The binder covered a largely nonpolar surface on a YbhB/YbcL family Raf kinase inhibitor-like protein from Actinomycetes, formed by a proline-rich loop near the target's N-terminus and a helix and strand near its C-terminus. All structures and effects on binding described here were predicted by computation, and none was measured.

Target sequence: MTYDPYALAFPAPAFTVTSKDFTDGGALPDSAYQPRNESPELSWGPLPEGTRSLVVTAFDADAPIPGGLWHWAVKDIPATLNGLAHGAGAGTALVNDLGSTGYAGVNPPPGTGTHRLFICVTALAVASLELPEGASRALLNITLIPHTLGRAIIIGTSTPR

Starting design, a three-helix minibinder of 63 residues: NAYIRFVLRRFFKKAPLEEVRAFAKRQRKLMLELIETEPDPEEYREMLEFIERLLEEKEKADQ

The two are predicted to dock like this:
Amino acid sequence: MTYDPYALAFPAPAFTVTSKDFTDGGALPDSAYQPRNESPELSWGPLPEGTRSLVVTAFDADAPIPGGLWHWAVKDIPATLNGLAHGAGAGTALVNDLGSTGYAGVNPPPGTGTHRLFICVTALAVASLELPEGASRALLNITLIPHTLGRAIIIGTSTPR
Amino acid sequence: NAYIRFVLRRFFKKAPLEEVRAFAKRQRKLMLELIETEPDPEEYREMLEFIERLLEEKEKADQ
């Protein structure tokens, strides 16, 4: 049985996210791997009415460590945007679980099989998410709950190289 | 989930009534839909009841 990290998430209405760089459920491009570390292009919408900002996260649900691995976290993306260009920044990039700021590429270890990277776009009713410096990804995700208007998810896969 | 309840209590306490009402309205609609469609609806009923109680308490506090 395949683990779905969003099965028990606090419910939110769905909207759509796609990518020019990979199909949902399909393989991530080489650019999304270490050492290139280039975030995939994302296109999303229509946004829920009242959206004032977005948060984008990328979570490896199949990392061989407890609690998975957060490759990307960006808050305060303006609601005027309907996507992010390949490798582009917007909003306020947060420190990822690999210790850099912004997107860290996937690098599945040998013998761990196929990893799923859950890229989630969360639409918020606030223009800026208040979050303490150094906040964990858990705290980020808890803090989203009362402000969440919708959620869009696209999944890319990676394999050892 | 105790963390979710804690987060919601703090939000209802600190946020303006208008924001709290908008949240409760959105969640009521969503939870009622999930109660109708999901095979195990009890968690959604419990969360909806909790949210409605928080709203009622918030509205009384603002009188």

Each trial altered the working design, meaning the best so far, and only changes that improved it were carried forward.

Trial 1, Ala61Glu in the third helix, left predicted binding about the same. Neither side chain kept up any contact with the target, so the added charge probably had little to act on.

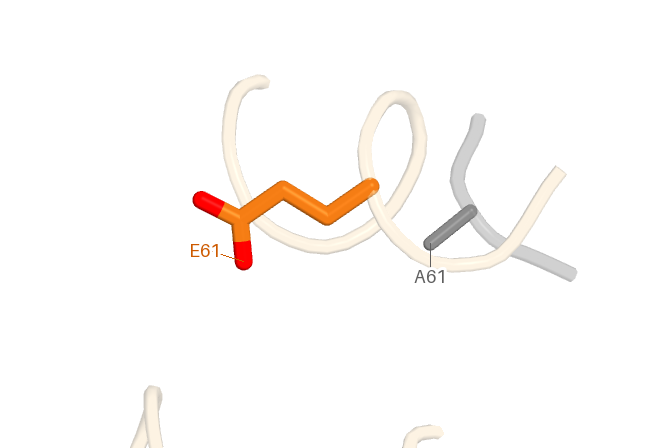
Ala61Glu, with the old side chain gray and the new one orange; target residues, blue in the close-ups, were too distant to draw here. Dashes in these pictures mark polar contacts in a single prediction; only those that persist from model to model count as bonds in the text.

Trial 2, Met47Trp in the same helix, gave a predicted loss. The methionine had rested against target Phe10, whereas the variant could not be placed reliably on the target. A rigid indole may not have fitted where a slender, flexible chain did.

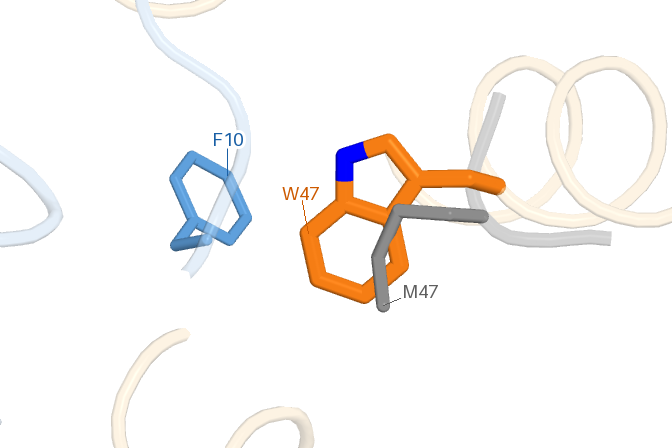
Met47Trp with target Phe10.

In trial 3, Leu8Lys in the first helix was predicted to bind more weakly. The leucine had only grazed target Phe10 and Ile145, yet the lysine variant had no dependable binding position. A charge beside these nonpolar groups was a plausible cause.

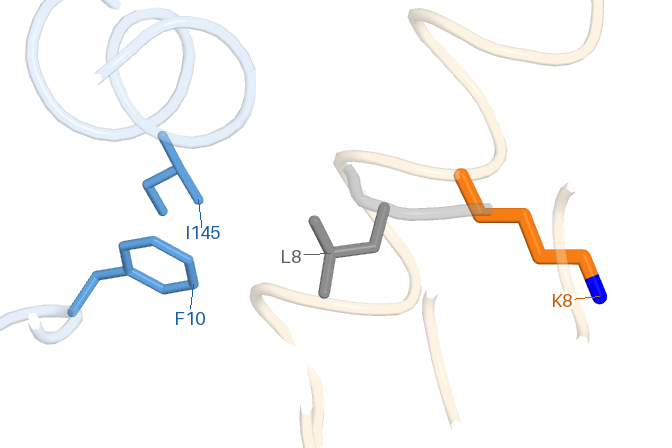
Leu8Lys with target Phe10 and Ile145.

Trial 4 paired Leu30Pro in the second helix with Tyr44Trp in the third, and came out level by the score. Proline kept the leucine's contact with target Pro11 but lost Ala12, while tryptophan added target Leu8 and Phe10 to the tyrosine's contact with Pro11. The effects may have cancelled, but neither change was tried alone.

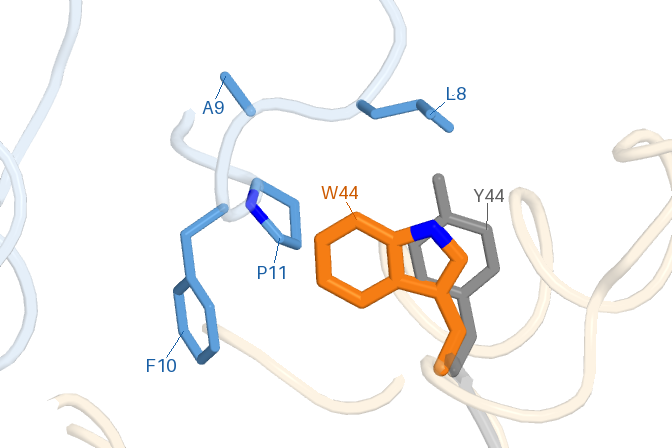
Tyr44Trp with target Leu8, Ala9, Phe10 and Pro11, the old binder overlaid on the new pose.

Trial 5, Leu30Tyr, made no appreciable difference to predicted binding. The tyrosine retained target Pro11 and Ala12, reached Pro13 and formed a hydrogen bond to the Ala12 backbone. These extra contacts brought no evident benefit, and the leucine stayed.

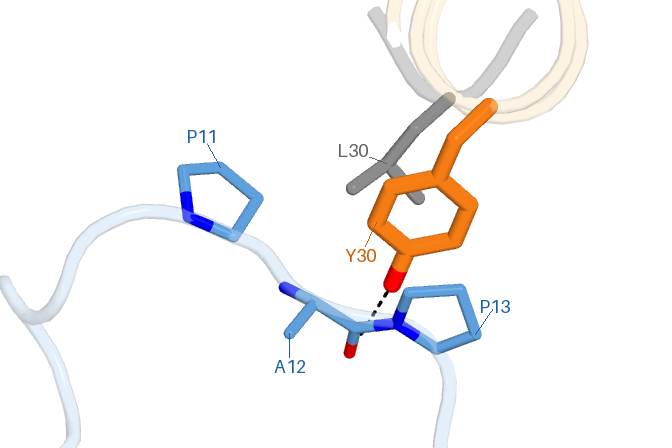
Leu30Tyr with target Pro11, Ala12 and Pro13.

Trial 6 combined Phe11Leu in the first helix with Met31Val in the second, and was inferior by the score. The phenylalanine had lain against target Pro146 and His147, and the methionine against target Phe10 and Pro11. Smaller side chains may have covered both patches less well, but the variant's placement was too uncertain to tell.

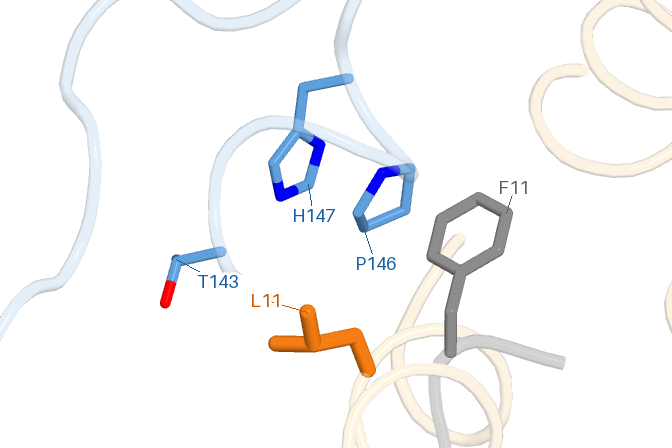
Phe11Leu with target Thr143, Pro146 and His147.

In trial 7, Met31His was predicted to bind more tightly and became the working design. Histidine touched target Phe10 and Pro11 more lightly than methionine had, so the contacts did not explain the gain.

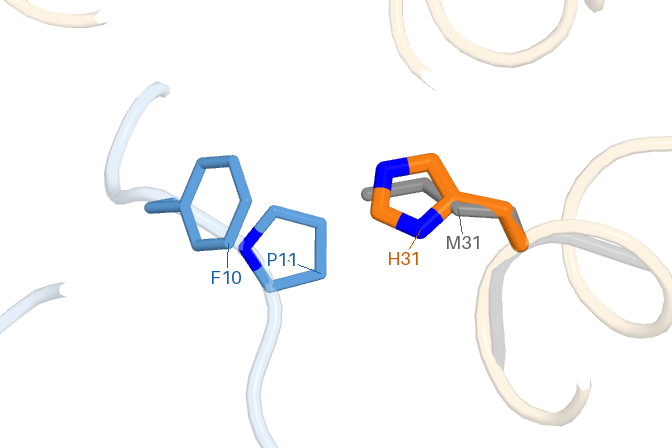
Met31His with target Phe10 and Pro11.

Trial 8, Ile4Met in the first helix, was neutral by the score and was not kept. Methionine preserved the isoleucine's contact with target Phe10 and added Ala9, apparently an even exchange between nonpolar side chains in this design.

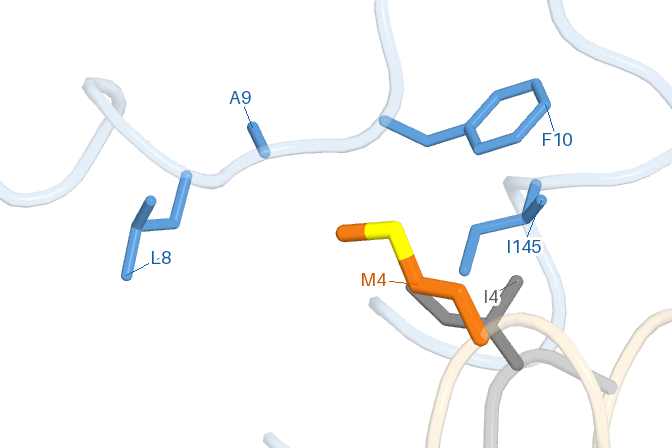
Ile4Met with target Leu8, Ala9, Phe10 and Ile145.

Trial 9 introduced Tyr3Pro and Phe6Arg in the first helix, for a predicted gain. Neither aromatic residue had made a lasting contact with the target; afterwards the proline brushed target Ile142 and the arginine remained clear. Proline is often tolerated in a helix's first turn, and arginine suits solvent exposure, so the benefit may have been indirect. Both changes entered the working design, their separate contributions unknown.

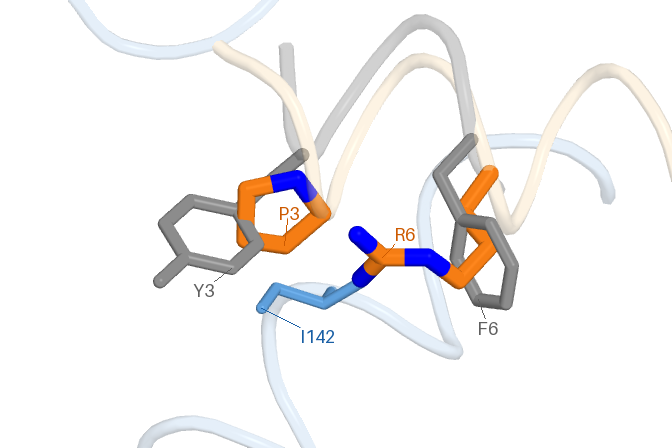
Tyr3Pro and Phe6Arg with target Ile142.

Trial 10, Phe23Trp in the second helix, brought a predicted loss. Like phenylalanine, tryptophan sat against target Phe10 and Pro146, and it added hydrogen bonding to the backbone of Ile145 and Pro146. However, binder Phe11 lost its contact with target His147, suggesting that the larger ring disturbed the neighbouring fit.

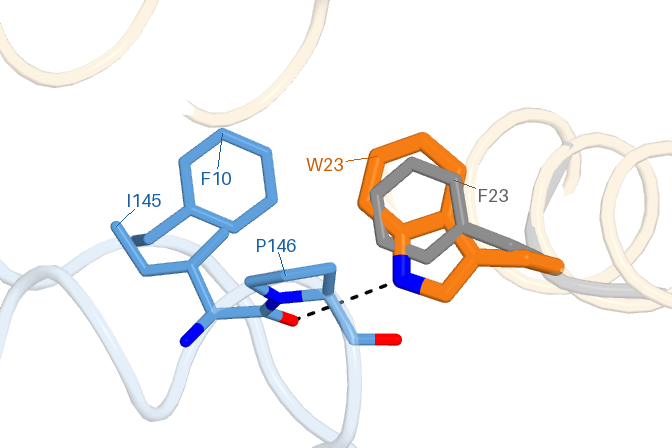
Phe23Trp with target Phe10, Ile145 and Pro146.

In trial 11, Leu8Arg together with Tyr44Phe was predicted to bind far more weakly. In the working design the leucine leaned on target Phe10, and the tyrosine skimmed target Ala7 and Pro11; the variant yielded no trustworthy complex. The earlier lysine result pointed to the charge at binder position 8, although removing the tyrosine's hydroxyl could also have mattered.

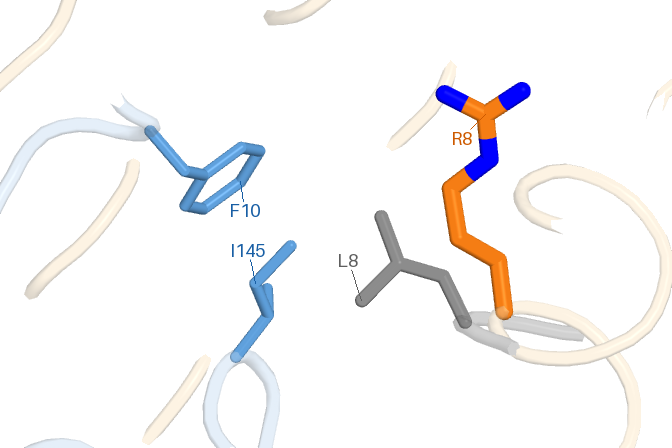
Leu8Arg with target Phe10 and Ile145, the variant overlaid on the earlier design's pose.

Trial 12, Val7Leu in the first helix with Gln27Tyr in the second, was far inferior by the score. The valine had nestled against target Ile142 and Pro146, while the glutamine met target Phe10 and hydrogen-bonded to the Pro11 backbone. How the variant would sit remained unresolved. Both replacements were bulkier, and either could have crowded the interface.

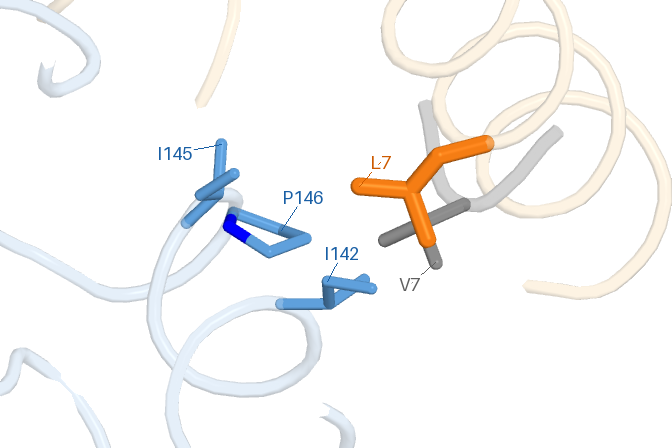
Val7Leu with target Ile142, Ile145 and Pro146.

Trial 13, Leu30Phe, left predicted binding essentially unchanged. The leucine by now spanned target Pro11, Ala12 and Pro13, and phenylalanine covered the same stretch. As with tyrosine, an aromatic ring seemed to be accommodated along this loop without any advantage.

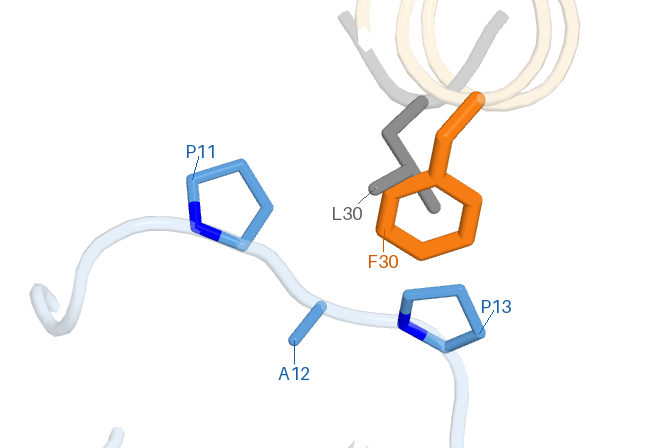
Leu30Phe with target Pro11, Ala12 and Pro13.

Trial 14, Val7Asp, caused a large predicted loss. Aspartate kept the valine's contact with target Ile142 but gave up Pro146. A carboxylate is costly to withdraw from water, and these hydrocarbon side chains probably offered nothing in return.

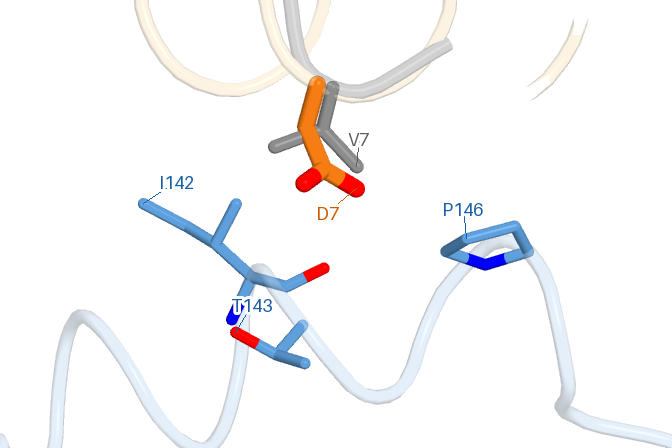
Val7Asp with target Ile142, Thr143 and Pro146.

Trial 15 repeated Ile4Met, which was now predicted to bind more weakly. In this working design, carrying Pro3 and Arg6, the isoleucine engaged target Ile145 as well as Phe10, whereas methionine reached only Phe10. The once neutral change probably had a cost because there was now more contact to lose.

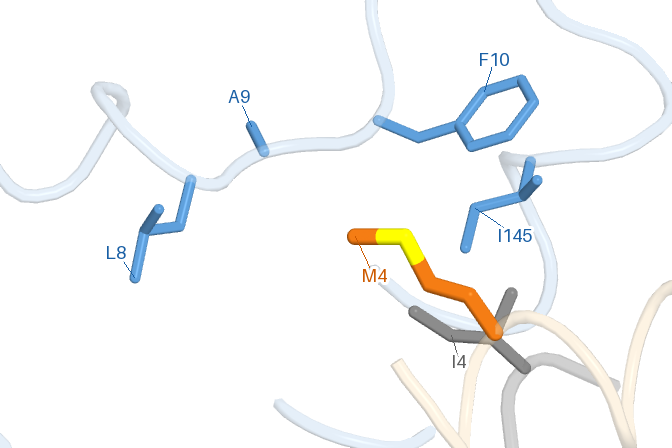
Ile4Met with target Leu8, Ala9, Phe10 and Ile145.

In trial 16, Arg26Tyr in the second helix was far inferior by the score. Arginine had lain against target Leu149 in the strand. Tyrosine held that contact, hydrogen-bonded to the Leu149 backbone and also reached target Pro13, so the contacts did not account for the loss.

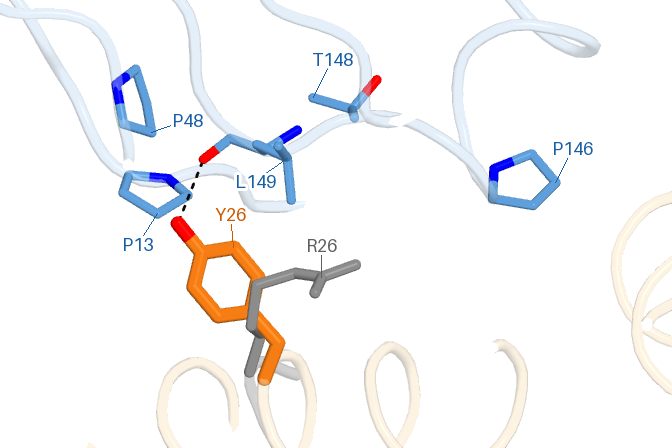
Arg26Tyr with target Pro13, Pro48, Pro146, Thr148 and Leu149.

Trial 17 joined Phe11Ile with Leu30Glu and produced a large predicted loss. The phenylalanine had covered target Pro146 and His147, and the leucine target Pro11 through Pro13; no reliable arrangement emerged for the variant. Loss of the ring, a charge beside the nonpolar loop, or both could have been responsible.

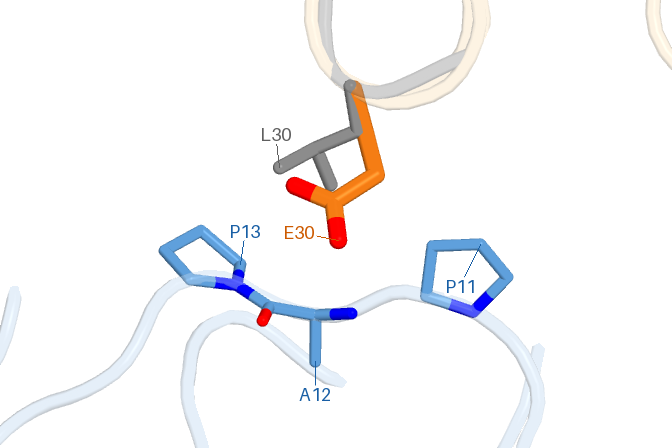
Leu30Glu with target Pro11, Ala12 and Pro13, the variant overlaid on the earlier design's pose.

Trial 18, Leu34Lys in the second helix, was superior by the score and was carried forward. Leucine had pressed against target Pro11, while lysine only grazed target Ala7 and Pro11. Binder Tyr44 meanwhile settled against that proline. A flexible, charged side chain may have suited this edge of the interface and left the tyrosine more room.

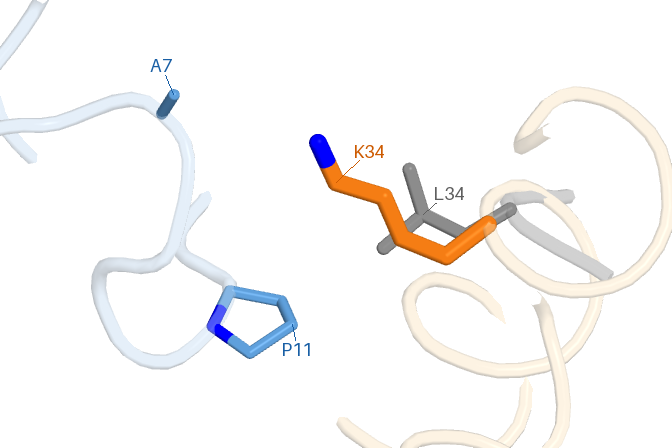
Leu34Lys with target Ala7 and Pro11.

Trial 19, Phe11Trp, was predicted to bind about as tightly as the working design and was not kept. Tryptophan covered target Pro146 and His147 as phenylalanine had, and binder Phe23 regained contact with target Phe10. Either aromatic ring appeared to serve here.

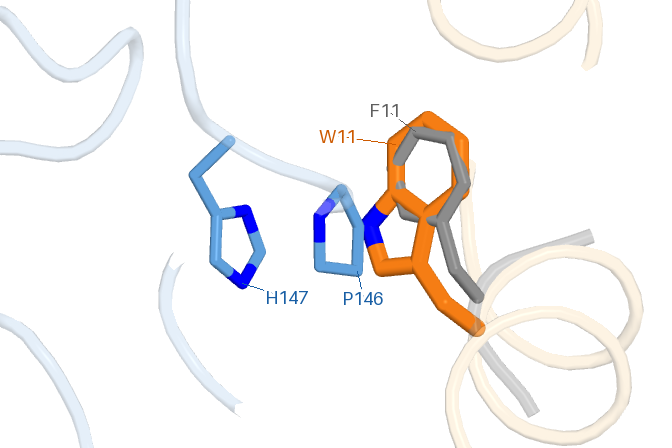
Phe11Trp with target Pro146 and His147.

The best design overall was that of trial 18, which carried Tyr3Pro, Phe6Arg, Met31His and Leu34Lys. It was predicted to bind far more tightly than the starting design, and its interface was modelled with confidence.

Final sequence: NAPIRRVLRRFFKKAPLEEVRAFAKRQRKLHLEKIETEPDPEEYREMLEFIERLLEEKEKADQ

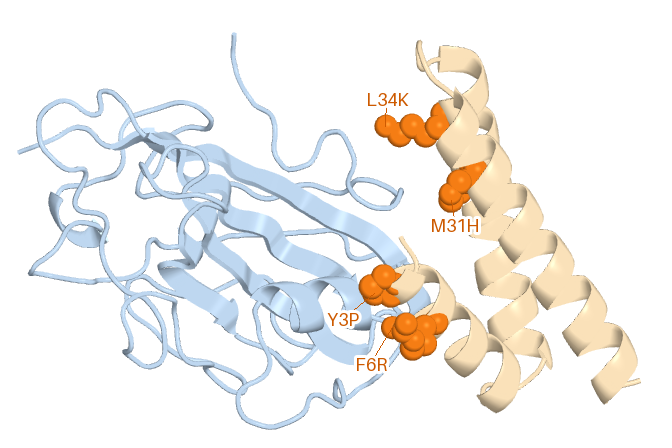
The final complex, with the target pale blue, the binder pale orange and side chains that differ from the start as orange spheres.

The predictions favored a binder that laid nonpolar side chains across target Phe10 and the helix bearing Ile142, Ile145 and Pro146. Binder Ile4, Val7 and Leu8 supplied aliphatic groups, position 11 took phenylalanine or tryptophan against target Pro146 and His147, and binder Phe23 and Met47 each fared better than tryptophan. Along the target loop, binder Gln27 provided a hydrogen bond to the backbone, with His31 and Tyr44 also against the loop and leucine or an aromatic residue at position 30. Histidine was preferred to methionine at binder position 31, lysine to leucine at 34, and the Pro3 and Arg6 pair to the original aromatics.

The predictions argued against charge at binder positions 7 and 8, tyrosine at 26 and, in the later design, methionine at 4. Aliphatic replacements at 11, larger residues at 7 or 27, glutamate at 30 and valine at 31 were suspect, though tried only in paired changes. Added bulk and new hydrogen bonds did not by themselves improve predicted binding.